# Refining a nanobody against a bacterial thioredoxin-like protein

The target is a bacterial protein with a thioredoxin-like fold, and the sequence used here may be just one domain of it.

Target sequence: MIIKILGAGCDKCDKSYDNAVKAAADLGIEVEIEKVEDLITMMKYGIMTTPGIVVDEKVVMVGRVPKVEEFKSMIRA

The site centers on strand residues, including the hydrophobic Val55, Val59, Val60, Met61 and Val62. Around them lie a helix bearing Glu69, Glu70, Ser73 and Met74, a loop from Gly46 to Thr49, and the positively charged Lys58, Arg64 and Lys67.

The binder is a nanobody that meets this surface with its three variable loops, CDR1, CDR2 and CDR3.

Starting nanobody: QVQLQESGGGLVQPGGSLRLSCTASESIDKFLEMGWYRQISGKERELVARITIRIGFTDYSDSVKGRFTITRDNTKNTVYLQMNSLKRGDTAVYYCNALRLVYGMAEDIWGQGTQVTVSS

Predicted starting complex, target first:
Amino acid sequence: MIIKILGAGCDKCDKSYDNAVKAAADLGIEVEIEKVEDLITMMKYGIMTTPGIVVDEKVVMVGRVPKVEEFKSMIRA
Amino acid sequence: QVQLQESGGGLVQPGGSLRLSCTASESIDKFLEMGWYRQISGKERELVARITIRIGFTDYSDSVKGRFTITRDNTKNTVYLQMNSLKRGDTAVYYCNALRLVYGMAEDIWGQGTQVTVSS
């Protein structure tokens, strides 16, 4: 499973990354969590609103910081 | 253009129940999120309940946790808000919301709202 946090220079993106890391740690599950700041890569997902949350190449959320529990739900899915 | 149609509002006594419905004019599988917001008179619109469509995660404001439940029926393109143990403080106009991507940009779609009044 790969979770990508899309956005550059964004406080909400940083918080989203931190929440994803905490969710994986709380579950004791190894998840690849990637911060994506490259505009070309972001455009490939069709996302212009940040943060963008992509789980295994599927856009699941844009424009808000997922709670730690929300990331746990993504990981357990 | 996508439209949201709310129904189910009305007058109810404290402790009573209501179920709100919101039907979309197209498949709700195309949305990232759907939810319910409310506007209490004199206050700004606030989140009540939200479902992240692609993962099924439900989220509630603290003031309604344990009393309200958001569900969906994809075959009817409808989300529901079951409101139990209603209090006078729940009196508000309730709005259905959906979030989609249009050319990579987030777009909020709003219903016209339905009045819920909790009064004895």

Residues are numbered sequentially along each chain, without an antibody numbering scheme. Nothing here is measured: all structures and all changes in binding come from computation. Each round alters the best design so far, called the parent.

## Contacts across the three loops

Round 1 introduces L32T + T52D + F57W + L101H, and predicted affinity decreases sharply. In the parent, binder Leu32 and Leu101 cover target Val62, binder Thr52 hydrogen-bonds to target Arg64 and Glu70, and binder Phe57 lies against the helix. The variant has no reliable pose. Making two leucines polar and placing an acid near Glu70 could both hurt, but their effects cannot be separated.

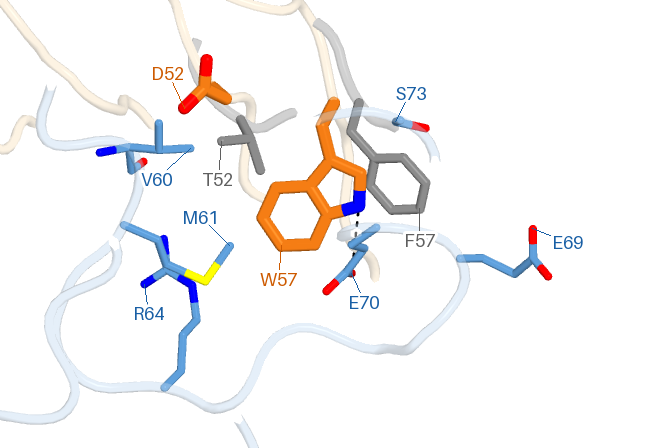
F57W and T52D near target Val60, Arg64, Glu69 and Glu70, with old side chains in gray, new ones in orange and target residues in blue. In every panel, a dashed line is a polar contact in that particular model; the description keeps to bonds found in a majority of the models.

With D29L + F57S + Y103G + M105I in round 2, predicted affinity increases, and this design becomes the parent. Binder Phe57 rests on target Glu69 and Glu70, whereas the small Ser57 sits against Ser73 and Met74. Binder Thr52 trades its hydrogen bonds for packing on target Val60, and binder Ile55 reaches target Val55. Removing the ring may let CDR2 settle onto the hydrophobic strands, though this round cannot credit any one substitution. Binder position 29 still makes no steady contact, 103 still grazes target Met48, and 105 still packs against it.

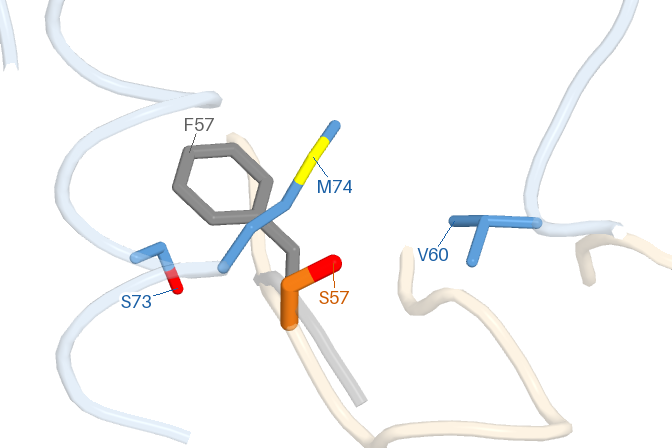
F57S with target Val60, Ser73 and Met74, the old binder superimposed on the new pose.

Round 3 combines L32E + R50G + R54F + G104S. Predicted affinity decreases, so the parent stays. The nanobody docks differently: its Glu32 leaves target Val59, Met61 and Val62 for Lys12, and its Gly50 hardly reaches target Arg64. The hydrogen bonds from binder Arg54 to the target's Val59 backbone, and from binder Gly104 to Met48 and Thr49, are gone. With so many anchors altered, no single cause stands out.

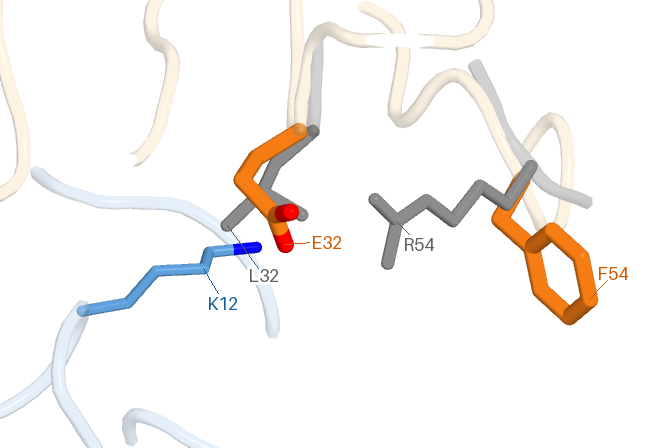
L32E and R54F with target Lys12, the old binder superimposed on the new pose.

## The strand surface and neighboring loop

L32N, in round 4, brings a large decrease in predicted affinity. Binder Leu32, in CDR1, lies across target Val59, Met61 and Val62, and with asparagine no dependable pose emerges. The two side chains are similar in size, which suggests that hydrophobic character matters: this patch offers an amide few hydrogen-bonding partners.

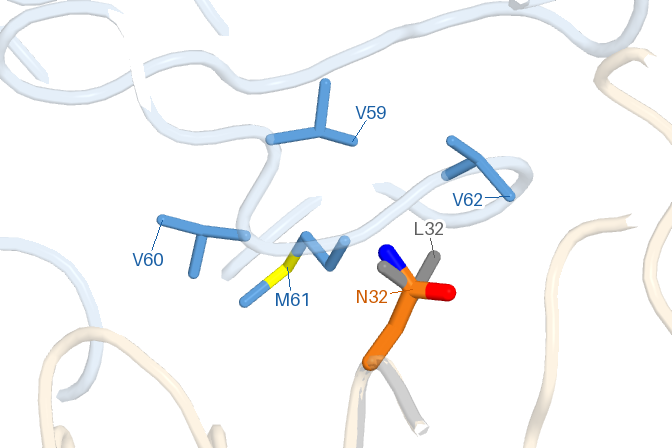
L32N near target Val59, Val60, Met61 and Val62, the variant superimposed on the parent's pose.

Round 5 tests L32T alone, and predicted affinity again decreases steeply. The pose is uncertain here too. Threonine is shorter than leucine and carries a hydroxyl, so it probably cannot cover the same hydrophobic patch.

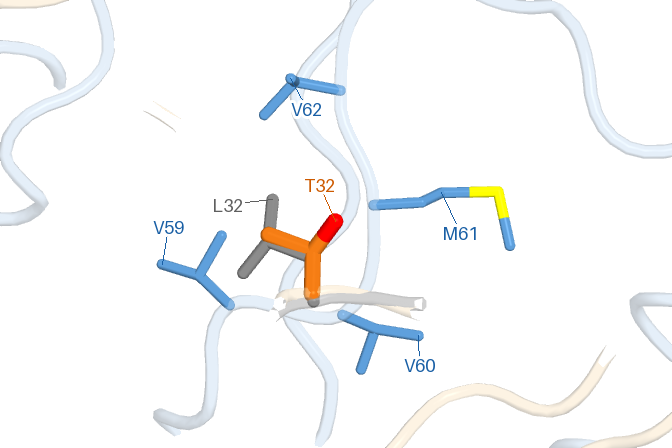
L32T near target Val59, Val60, Met61 and Val62, the variant superimposed on the parent's pose.

In round 6, G104H decreases predicted affinity by a wide margin. Binder Gly104, in CDR3, forms backbone-to-backbone hydrogen bonds with target Met48 and Thr49, while the histidine variant cannot be placed with confidence. Glycine permits close approach and unusual backbone angles, either of which a side chain could prevent.

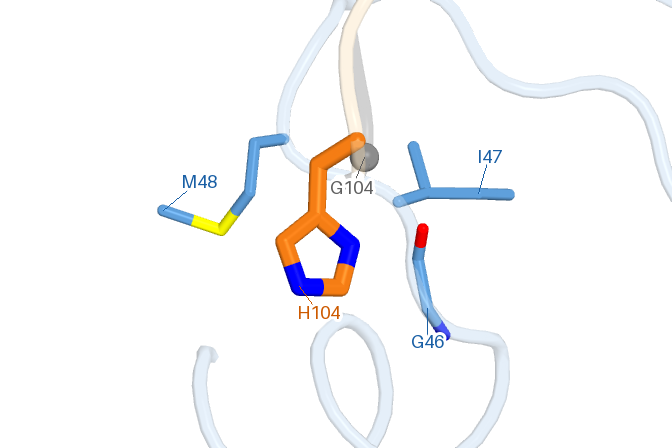
G104H beside target Gly46, Ile47 and Met48.

Round 7 makes T52M, and the result is a large decrease in predicted affinity. Binder Thr52 packs on target Val60. Methionine keeps that contact and adds Met61 and Met74, while binder Arg50 gains a salt bridge to target Glu70. These gains do not explain the loss, and they show that more contact need not mean a better design.

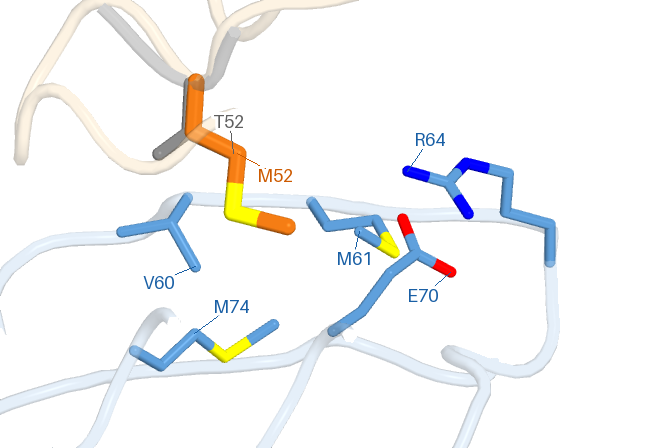
T52M among target Val60, Met61, Arg64, Glu70 and Met74.

Predicted affinity decreases sharply with L32F in round 8. The pose changes, and binder Phe32 touches target Gly46 and Val59, giving up leucine's contacts with Met61 and Val62. Together with the polar substitutions, this suggests that the position needs leucine's shape as well as its hydrophobicity.

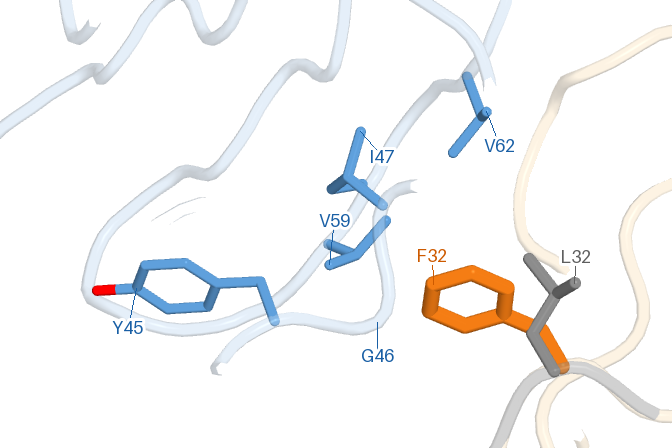
L32F near target Gly46, Val59 and Val62, the old binder superimposed on the new pose.

## CDR3 and the rim of the site

Round 9 brings L99E, which increases predicted affinity and is carried forward. Binder Leu99 has no steady contact with the target, and Glu99 only brushes target Val62. So slight a contact does not account for the gain; an effect on CDR3's shape or overall charge is possible.

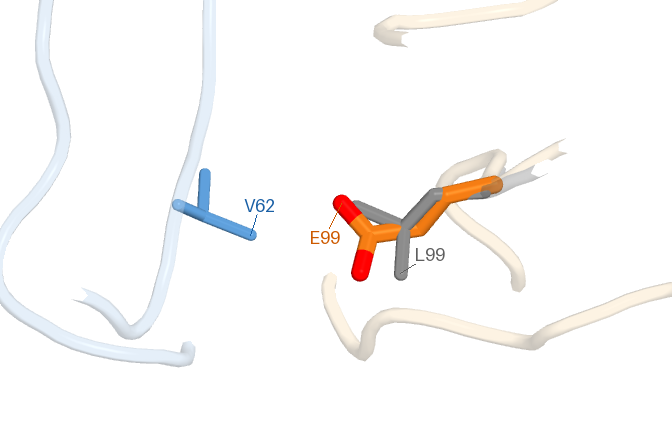
L99E near target Val62.

For L32K + T52R + L101A + G103I, in round 10, predicted affinity decreases greatly. No trustworthy pose is found. In the parent, binder Leu32, Thr52 and Leu101 all rest on the target's hydrophobic strand residues. Giving two of them long, charged side chains and trimming the third plausibly dismantles that packing, although no substitution can be singled out.

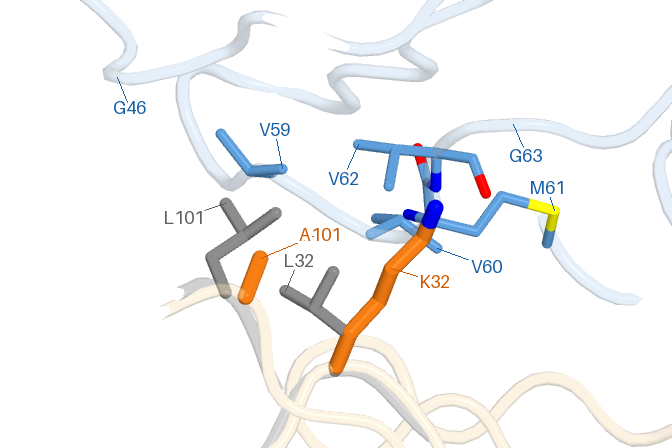
L32K and L101A near target Val59, Met61 and Val62, the variant superimposed on the parent's pose.

Round 11 changes one residue, L101D, and predicted affinity decreases heavily. Binder Leu101 covers target Val62, whereas the aspartate variant has no reliable pose. A carboxylate pressed against valine would lose water without gaining a partner. The same charge that helps at binder position 99 thus appears unsuitable two residues along.

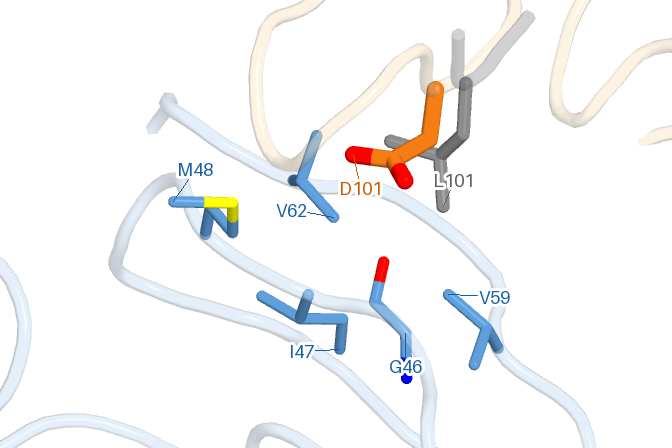
L101D near target Met48, Val59 and Val62, the variant superimposed on the parent's pose.

G103Y restores the original tyrosine in round 12, leaving predicted affinity essentially unchanged, and the parent is kept. Either residue only grazes target Met48, so this binder position probably contributes little to the interface.

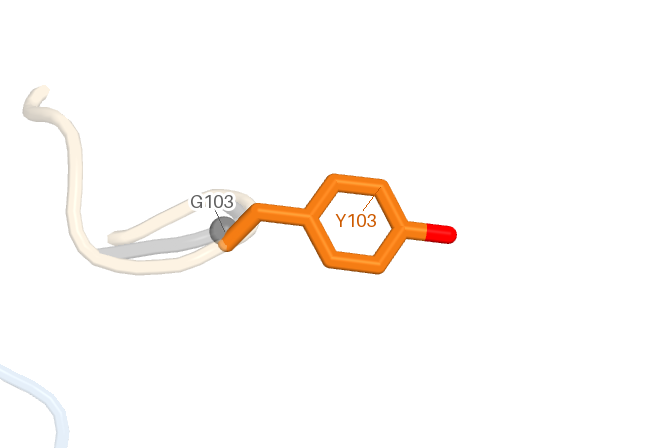
G103Y, with no target residue close enough to be drawn.

In round 13, R54Q increases predicted affinity and gives a new parent. Binder Arg54, in CDR2, hydrogen-bonds to the backbone of target Val59, while Gln54 packs against target Lys58 instead. Removing a positive charge near that lysine may outweigh both the lost bond and the loss of binder Leu32's contact with target Met61.

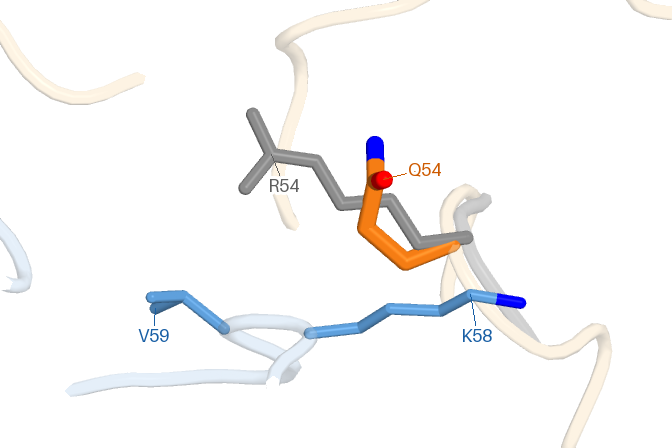
R54Q beside target Lys58 and Val59.

Round 14 tries G104Q, and predicted affinity decreases. Binder Gln104 packs on target Gly46 and Met48, but glycine's backbone hydrogen bond to Met48 disappears, as does binder Leu101's contact with target Val62. As with histidine, a side chain here seems to keep CDR3 from seating properly.

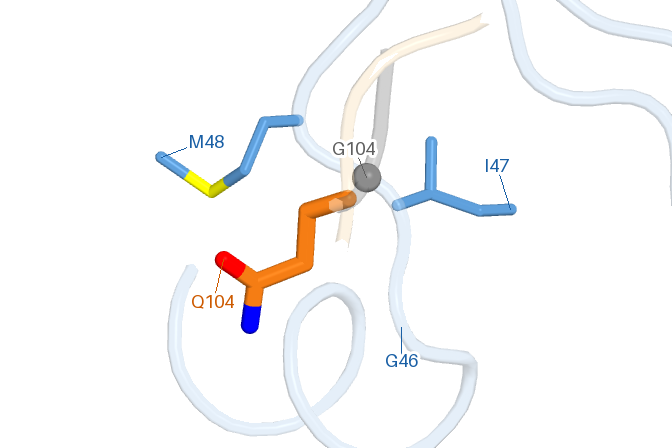
G104Q beside target Gly46, Ile47 and Met48.

## CDR2 along the helix

A decrease in predicted affinity follows R50Y in round 15. Binder Arg50 packs against target Arg64 despite their like charges. Tyrosine removes that repulsion, hydrogen-bonds to target Arg64 and Glu70, and touches Met61, while binder Glu33 loses its own contact with Met61. The new contacts look favorable and do not explain the outcome.

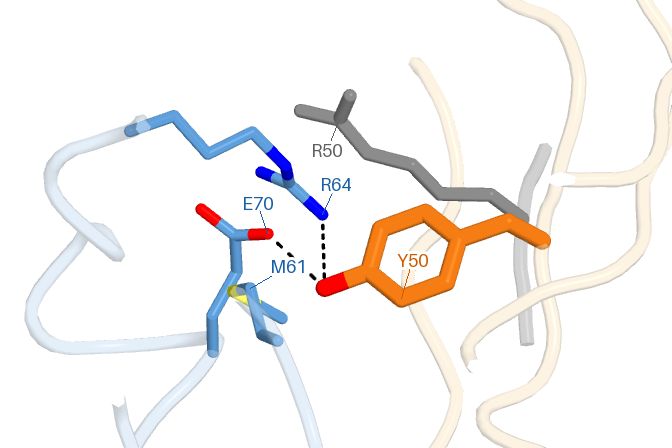
R50Y among target Met61, Arg64 and Glu70.

Round 16 reverses an earlier substitution with S57F, and predicted affinity decreases sharply. Binder Ser57 sits on target Ser73 and Met74, whereas the ring lies over Glu69, Glu70 and Ser73. Binder Ile55 loses target Val55, binder Glu33 loses Met61, and binder Thr58 loses its backbone hydrogen bond to Ser73. This isolates position 57 and suggests that bulk there props CDR2 away from the surface.

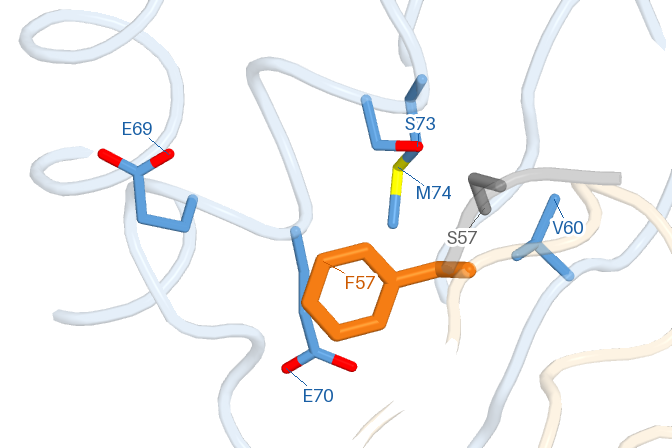
S57F near target Glu69, Glu70, Ser73 and Met74.

S57L, in round 17, also causes a large decrease in predicted affinity. Leucine keeps serine's contacts with target Ser73 and Met74 and adds Glu70, yet the contacts from binder Ile55 to target Val55 and from binder Glu33 to target Met61 again vanish. Extra CDR3 hydrogen bonds to target Thr49 do not compensate. Even a medium-sized hydrophobic side chain appears too bulky.

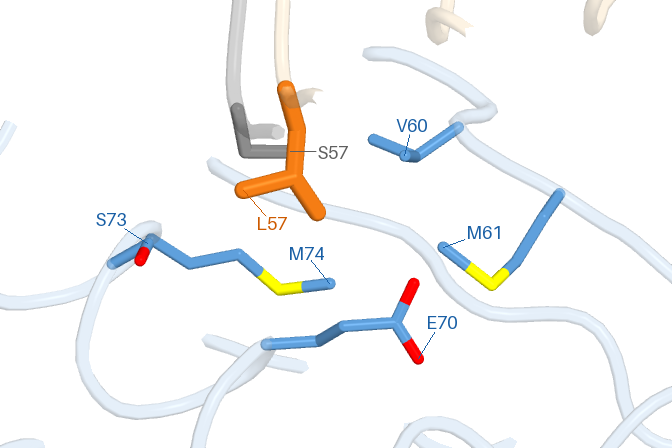
S57L near target Val60, Glu70, Ser73 and Met74.

Round 18 makes the conservative substitution R50K, and predicted affinity decreases. Binder Lys50 forms a salt bridge with target Glu70, but stays near the like charge of target Arg64 without packing against it. Arginine's flat guanidinium group can stack on another arginine, which may be what both lysine and tyrosine fail to reproduce.

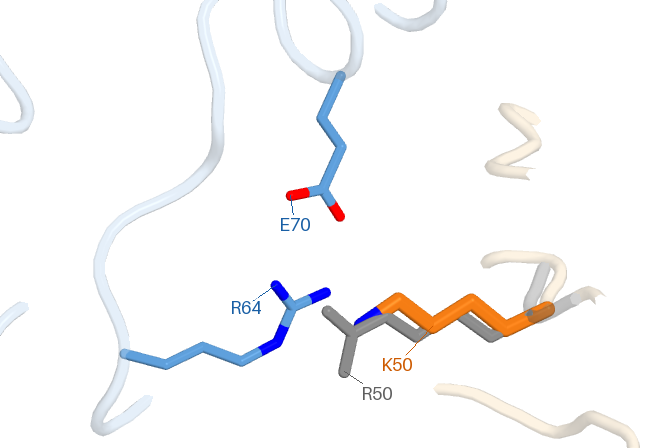
R50K with target Arg64 and Glu70.

With I55T in round 19, predicted affinity decreases steeply. Binder Ile55 spans target Val55, Val60 and Met74, while threonine reaches only Val60. The smaller, more polar side chain likely leaves this hydrophobic patch underfilled, and small gains at binder Asp59 and Gly104 do not make up for it.

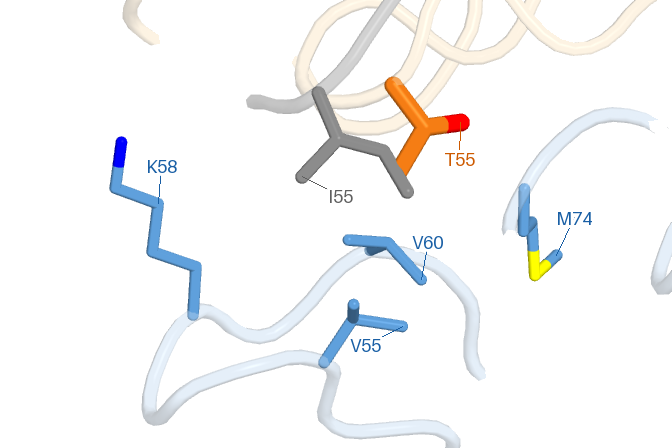
I55T near target Val55, Lys58, Val60 and Met74.

## The whole interface

The best design is the one from round 13, carrying D29L + R54Q + F57S + L99E + Y103G + M105I. Its interface is modelled with confidence, and its predicted affinity is far higher than that of the starting nanobody.

Final nanobody: QVQLQESGGGLVQPGGSLRLSCTASESILKFLEMGWYRQISGKERELVARITIQIGSTDYSDSVKGRFTITRDNTKNTVYLQMNSLKRGDTAVYYCNAERLVGGIAEDIWGQGTQVTVSS

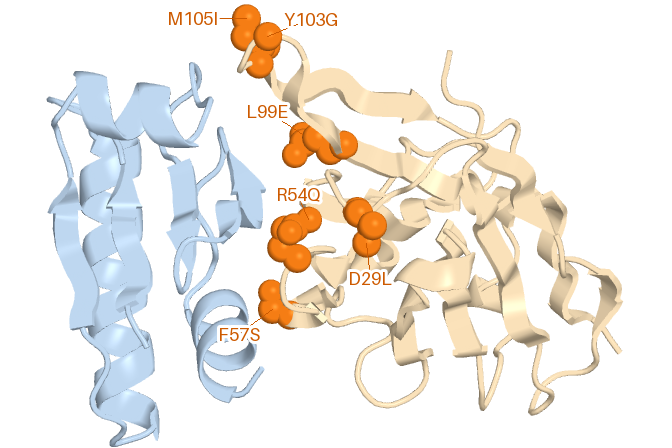
The final complex, with the target in pale blue, the binder in pale orange and side chains that differ from the start as orange spheres.

The predictions favor well-fitted aliphatic side chains on the target's strands: binder Leu32 on Val59, Leu101 on Val62, and Ile55 across Val55, Val60 and Met74. They favor compact residues where the chains come close, with binder Thr52 on target Val60, Ser57 against the helix, and Gly104 pairing with the backbone of target Met48.

Around this core, they prefer binder Arg50 against target Arg64, a neutral Gln54 beside target Lys58, and glutamate at binder position 99, while position 103 accepts glycine or tyrosine. Salt bridges from binder Glu33 to target Arg64 and from binder Asp59 to target Lys67 appear in both the starting and final designs, though neither is tested directly.

The changes to avoid, according to the predictions, are polar or charged residues at binder positions 32, 55 and 101, phenylalanine at 32, and added bulk at 52, 57 or 104, even when that bulk creates new contacts.